Substitutions in a minibinder against a fungal prolyl isomerase

A histidine set in a strand, beside a leucine and a methionine, marks the binding site on the target, a peptidyl-prolyl cis-trans isomerase from leotiomyceta. Every structure and outcome here is a computer prediction, untested by experiment.

Target sequence: MSSSETGLPEGWEIRRSNSKNLPYYFHAATKDSRWEPPAGTDPEKLKQYMAAHHSSKGVAPANYANSGDKIRAAHLLVKHRDSRRPASWREPNITRTKEEARKLIEGYEAQIQAYEGDASGFGGEPKSLSELATTESDCSSARKGGDLGFFGRGDMQKEFEEASFALEKGQVSKVVETASGLHLIQRLE

Starting binder, 65 residues: EEYFSYEFLRYIASLFKQYLEGKIDMRDFAYFIKYVYGPRALKRVRDYLPKEVQEEYDDYIDLLQ

Co-folded model of the target and the binder:
């Protein structure tokens, strides 16, 4: 493959990792391999090459664009001290335990169930997921009522994906645990 | 500390301008970084984003696989 087409320095090629299903950069003469473009790469040419050979829409690789149907969902996230990144717009160092986080989110779940007209029990003052997320979520999507926009299979952590794609439009999930924390998820579209 | 090339940084700035203009969303921005430049680039790009966007970026990246 010509360096004038890819923007890579002479001798460098684009290869695909079978184990990670991601592109990498290979210099055949030295057998050097890297996940990032080598120094001297022309990023505009590389962008144009990748768009032309990997995406019909011009920005993302084609395998991303072919991830299947997309859904739109909102979530309310309660982090705990064992979360992947235990900090949020609400507090810079989250110290609550997972057990404490579960009690909090179960309270929110009950309020949401009451708001949705679930006759299963008393949940305190009824509030939508969007309303609760705005004030209580440990994700910056709180400013959008928890709305994460559209995503497809392969994008999100597996637990989040499975719960989200199992929902019908308007439905709210049970409490879902991921490395990020504890979630309530509502499918919007 | 690993450094990005000047050419890569110019390109990231161009993508981010497209994000600010609404031509692409955060998902498209992160996806392109991951698939063109590799998953490690996602964490390093963070420091070149305006602080007001960094929290949204971090939260989105935390949700990804």
């Amino acid at each position: 493959m010509s360096s004038s087409e890819t923007g890579l320095p002479e001798g460098w090629e684009i290869r695909r990792s079978n184990s990670k299903n991601l592109p990498y950069y290979f210099h055949a003469a030295t057998k050097d391999s890297r996940w990032e473009p080598p120094a001297g790469t022309d990023p505009e040419k590389l962008k144009q090459y990748m768009a032309a050979h990997h995406s019909s829409k011009g920005v993302a690789p084609a395998n991303y664009a072919n991830s299947g149907d997309k859904i739109r969902a909102a979530h309310l996230l309660v982090k705990h001290r064992d979360s992947r990144r235990p900090a949020s717009w609400r507090e810079p160092n989250i110290t609550r335990t997972k057990e404490e986080a579960r009690k909090l989110i179960e309270g929110y779940e009950a309020q949401i169930q009451a708001y949705e007209g679930d006759a299963s029990g008393f949940g305190g003052e009824p509030k939508s997921l969007s309303e609760l997320a705005t004030t209580e979520s440990d994700c910056s999507s709180a400013r959008k009522g928890g709305d994460l926009g559209f995503f497809g299979r392969g994008d999100m952590q597996k637990e989040f994906e499975e719960a989200s794609f199992a929902l019908e439009k308007g439905q709210v999930s049970k409490v879902v645990e991921t490395a990020s924390g504890l979630h309530l998820i509502q499918r919007l579209e | 500390e690993e450094y990005f090339s000047y050419e890569f940084l110019r390109y990231i700035a161009s993508l981010f301008k497209q994000y600010l203009e609404g031509k692409i969303d955060m998902r498209d921005f992160a996806y392109f970084i991951k698939y063109v430049y590799g998953p490690r680039a996602l964490k390093r790009v963070r420091d070149y984003l305006p602080k007001e966007v960094q929290e949204e970026y971090d939260d989105y990246i935390d949700l990804l696989q």

The binder begins with helix 4 against target H75, R85 and S140, and helix 2 reaching from target K47 to F150. Substitutions are always in the binder, and each design is built on and compared with the incumbent, the best so far.

The first design is R27L, in helix 2. The arginine hydrogen-bonds to target Y64 and the F150 backbone, and lies near the like charge of K70. The design ranks better and becomes the incumbent. Leucine rests against target F151 and M156, so the gain probably comes from covering nonpolar surface and removing a repulsion.

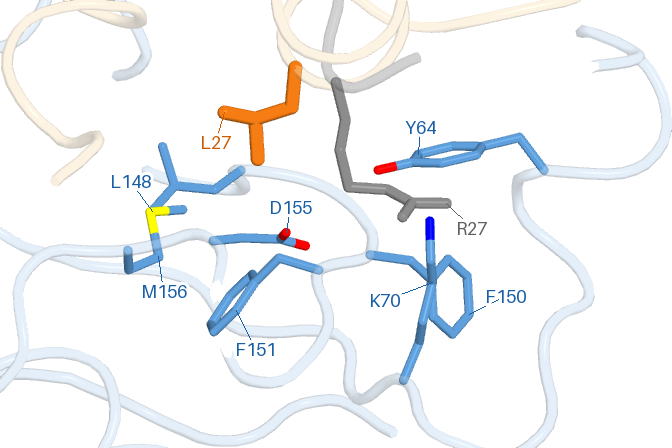
R27L near target K70, F151 and M156, with the old side chain gray, the new one orange and target residues blue. The close-ups each come from a single predicted structure, whose polar contacts are dashed; the description keeps to bonds found in a majority of the models.

Next come L27Q and L63V together. L27 touches target F151 and M156, while L63, in helix 4, lies against target H75 and L148 and shares a backbone hydrogen bond with Q157. Predicted affinity decreases sharply, and both are dropped. No reliable pose emerges. Either a polar group on the nonpolar patch or a shorter side chain at 63 could be responsible.

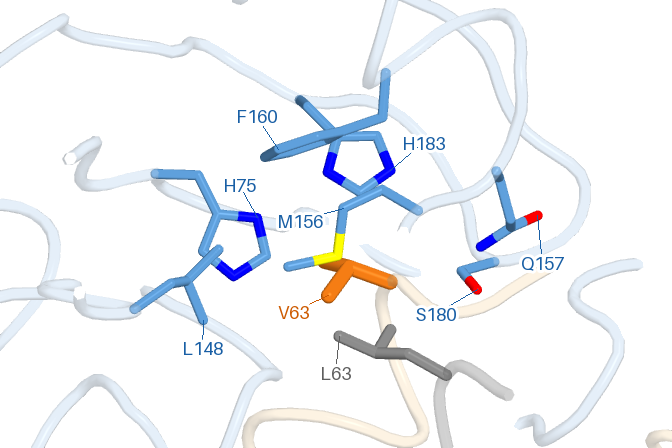
L63V with target H75, L148, M156 and Q157.

D28E lengthens a helix 2 aspartate that has no lasting contact with the target. The ranking is essentially unchanged, and the incumbent stays. Glutamate reaches target Y64, but that contact apparently adds little.

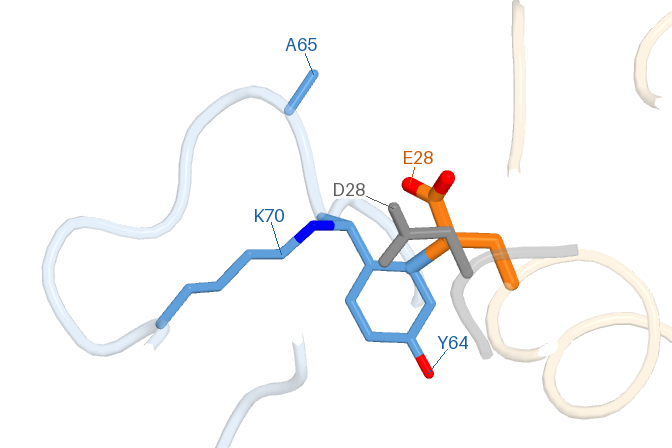
D28E with target Y64, A65 and K70.

D28E returns alongside D25N, at a loop aspartate that only grazes target L148 and G149. The pair is predicted to stabilize the complex and is carried forward. N25 hydrogen-bonds to the target F150 backbone, and E28 now forms a salt bridge with target K70. Since D28E alone is neutral, the asparagine, which can donate a hydrogen bond where aspartate cannot, probably matters, alone or in concert with E28.

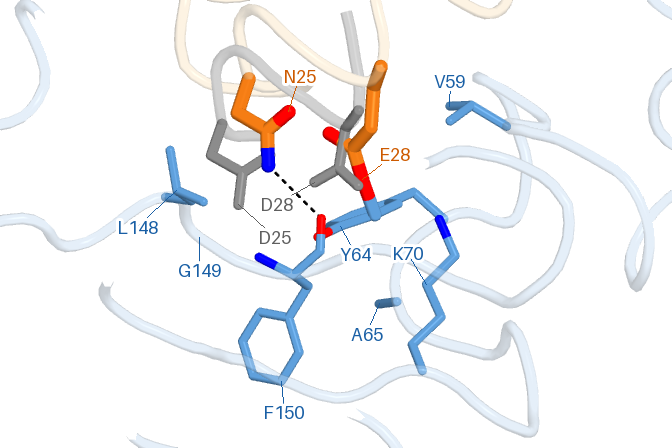
D25N and D28E with target K70, G149 and F150.

K34Q is paired with L63I. In helix 2, K34 leans on target L22, while L63 now touches target H75, L148 and M156. This design ranks far worse and is discarded. Q34 still meets L22, but I63 loses H75, and binder D62 no longer lies against target R84. Isoleucine branches closer to the backbone and may fit poorly, although the lost lysine charge could also count.

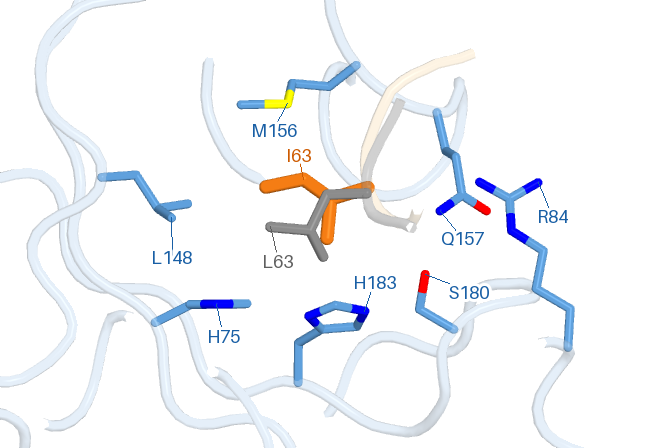
L63I with target H75, L148 and M156.

K17E reverses a charge in helix 1, at a position with no persistent target contact. Predicted affinity holds about level, and K17 stays. Glutamate finds no partner either, as suits a position outside the interface.

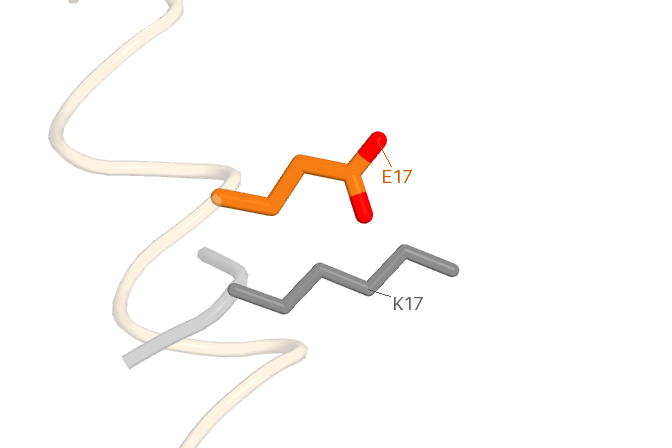
K17E, with no target residue near enough to draw.

The next design combines R10Q and E55R. R10, in helix 1, touches target P43, and E55, in helix 4, lies on target W89 and hydrogen-bonds to its backbone. It ranks about the same, so neither is kept. Q10 loses the proline, and R55 stays against W89 without the hydrogen bond. The lost contacts seem dispensable, unless the changes offset each other.

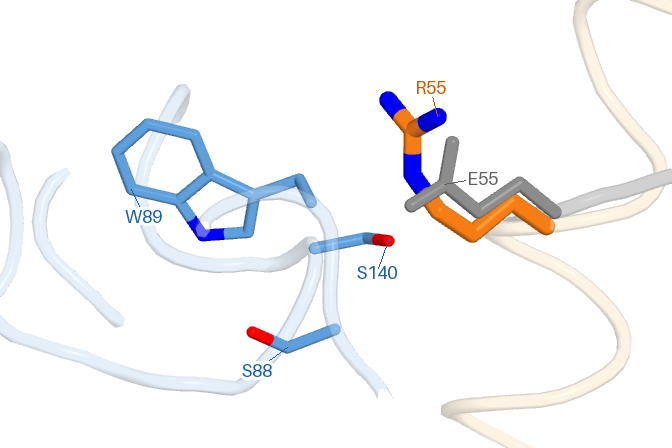
E55R with target S88, W89 and S140.

G38M and L63W both add bulk. G38 is a loop residue that brushes target W35, and L63 sits against target H75, L148 and M156. Together they are predicted to impair binding severely and are rejected. The complex has no dependable pose. Tryptophan may overfill the leucine's pocket, or the loop may need the flexibility of glycine.

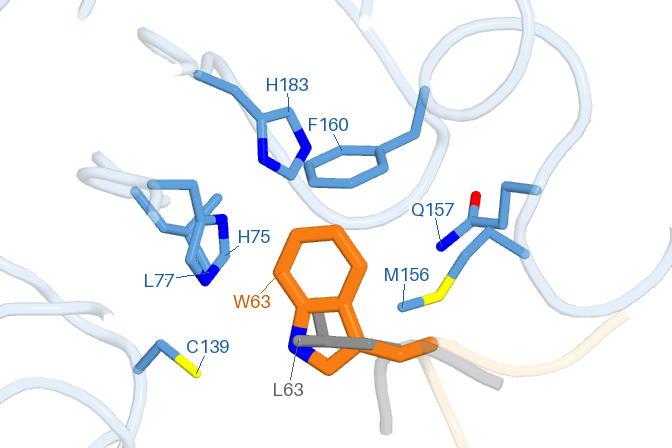
L63W with target H75, M156, F160 and H183.

D59Q replaces a helix 4 aspartate that forms a salt bridge with target R85 and hydrogen-bonds to both the side chain and backbone of S140. This one substitution is predicted to destabilize the complex greatly, and D59 stays. The pose becomes uncertain. Glutamine is longer and uncharged, so it probably cannot satisfy the arginine and serine together.

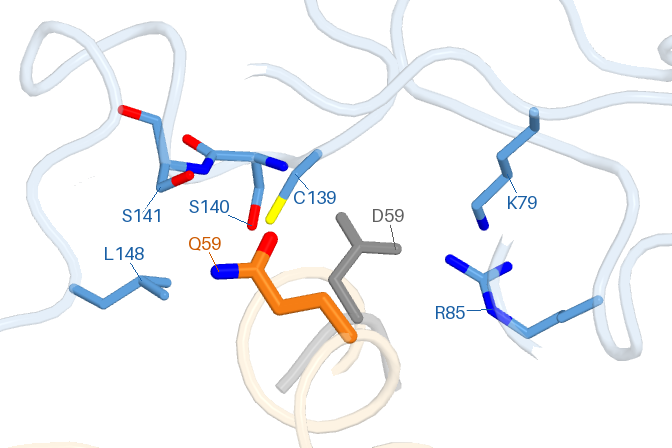
D59Q laid onto the earlier design's pose, with target K79, R85 and S140.

F32R alters a helix 2 phenylalanine that rests on target K47. The ranking hardly moves, and the incumbent stands. Arginine only skims target H54, and the salt bridge from binder E28 to target K70 disappears, suggesting that neither this bridge nor the aromatic contact is essential.

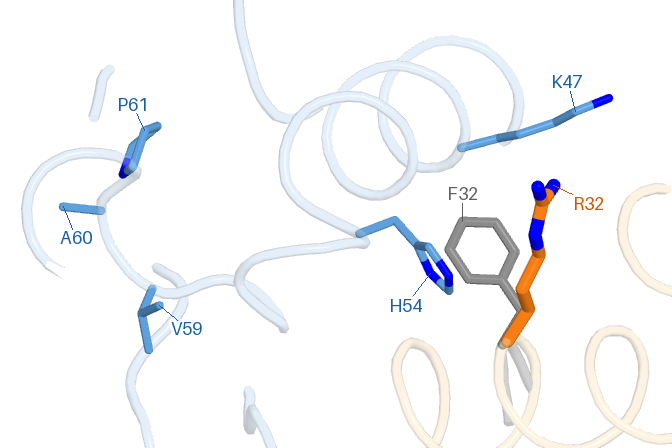
F32R with target K47 and H54.

D58L and L64M follow. D58, in helix 4, lies against target R85, and L64, in the terminal loop, hydrogen-bonds through its backbone to target R84. Predicted affinity increases, making this the incumbent. Both contacts persist, while binder E55 and D62 gain salt bridges to target R85, though D62 gives up one to R84. Leucine may suit the nonpolar stem of R85 and free its charge for neighboring acids, but the two substitutions cannot be separated.

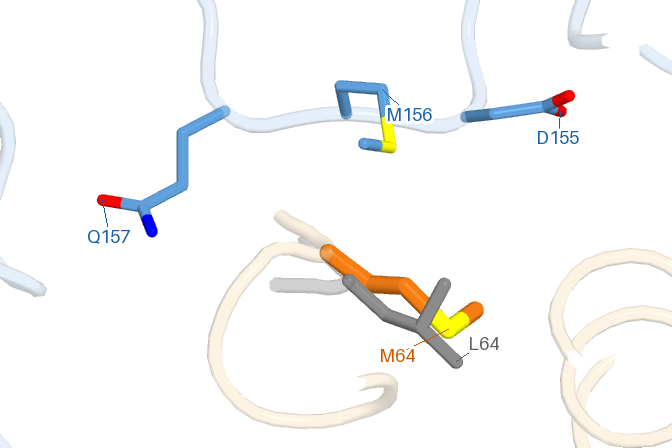
L64M with target D155, M156 and Q157.

E56W comes with the reversion M64L. In helix 4, E56 touches target S140 and forms salt bridges with R143 and K144, while the M64 backbone bonds to target R84. The design ranks worse and is set aside. W56 lies on S140 and R143 without the salt bridges, and L64 keeps the backbone bond. Lost charge pairing is a plausible cause, though removing methionine may contribute.

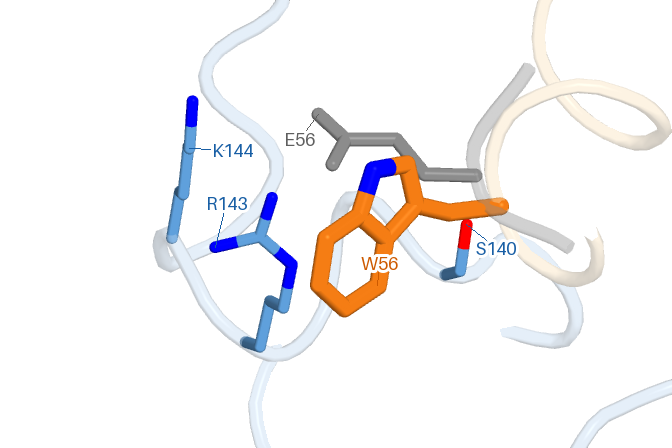
E56W with target S140, R143 and K144.

In the design with I61L and Q65Y, the helix 4 isoleucine being replaced only grazes target R84, whereas the terminal glutamine hydrogen-bonds to the backbones of target G154 and D155 and touches M156. The pair is predicted to impair binding, and neither is retained. L61 remains marginal, and Y65 trades the glutamine's contacts for a backbone bond to target R84. Losing hold of the G154 loop may explain the decline.

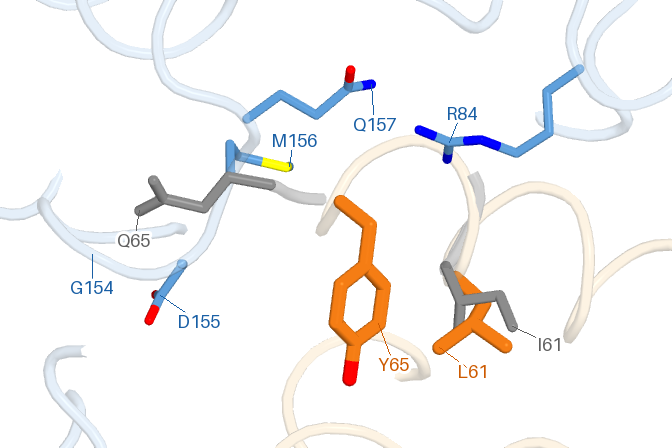
I61L and Q65Y with target R84, G154, D155 and M156.

L27N changes the leucine that now covers target L148, F151 and M156. Predicted affinity decreases, so leucine stays. Asparagine hydrogen-bonds to the backbones of target L148 and F150 but gives up the nonpolar packing. As with the original arginine, hydrogen bonds here seem worth less than covering the patch.

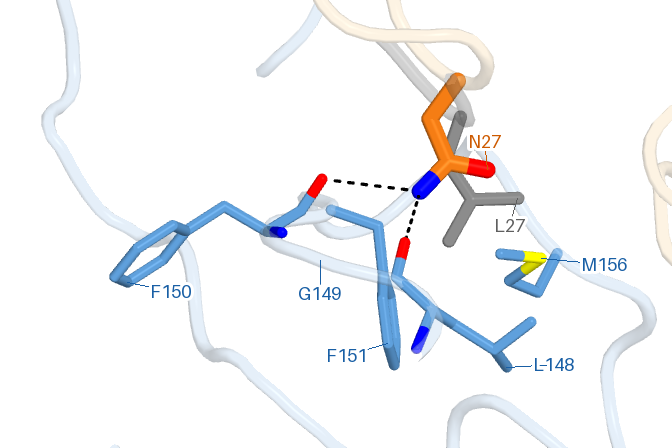
L27N with target L148, F150, F151 and M156.

Y31M replaces a helix 2 tyrosine that by now makes only glancing contact with target G58 and D155. It is predicted to improve binding and becomes the incumbent. Methionine settles against target F151 and D155, and binder K34 gains a hydrogen bond to the target G154 backbone. The flexible side chain probably reaches a surface that the rigid ring fits poorly.

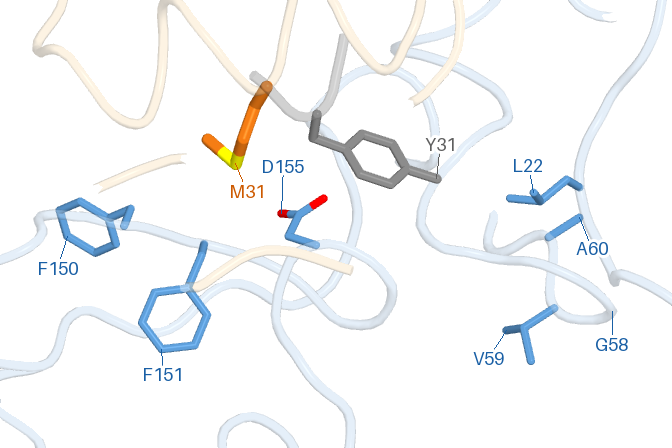
Y31M with target G58, F151 and D155.

This design is the best overall. It carries D25N, R27L, D28E, Y31M, D58L and L64M, ranks far better than the start and has a confidently predicted interface.

Final sequence: EEYFSYEFLRYIASLFKQYLEGKINMLEFAMFIKYVYGPRALKRVRDYLPKEVQEEYLDYIDLMQ

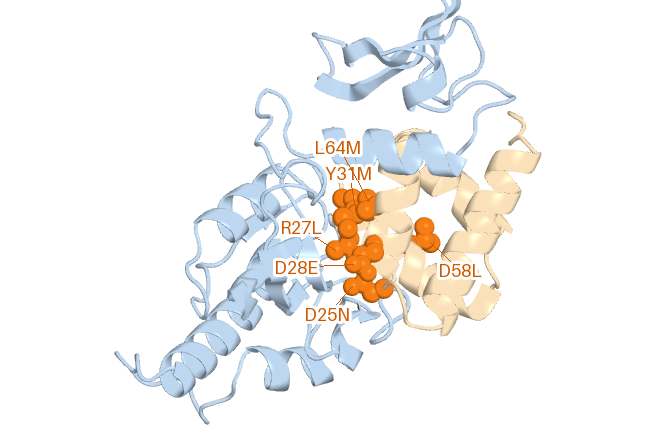
The final complex, with the target pale blue, the binder pale orange and side chains that differ from the start as orange spheres.

The predictions favor a binder that covers the target's nonpolar patches and brings acids to its basic residues. On helix 2, they favor leucine at 27 and methionine at 31 against target F151 and its neighbors, with polar side chains at 27 best avoided. On helix 4, the clearest requirement is aspartate at 59, facing target R85 and S140. Leucine at 63, against target H75, L148 and M156, is worth keeping: every design replacing it with valine, isoleucine or tryptophan ranks far worse, although each also has another substitution.

With less certainty, the predictions favor glutamate at 56 near target R143, glutamine at 65, and the pairs L58 with M64 and N25 with E28, though the contacts of N25 and E28 do not persist in the final model. Binder positions 10, 17, 32 and 55 appear tolerant of the changes tried. Extra bulk or new hydrogen bonds that come at the cost of an existing salt bridge or close nonpolar packing are generally not rewarded in these predictions.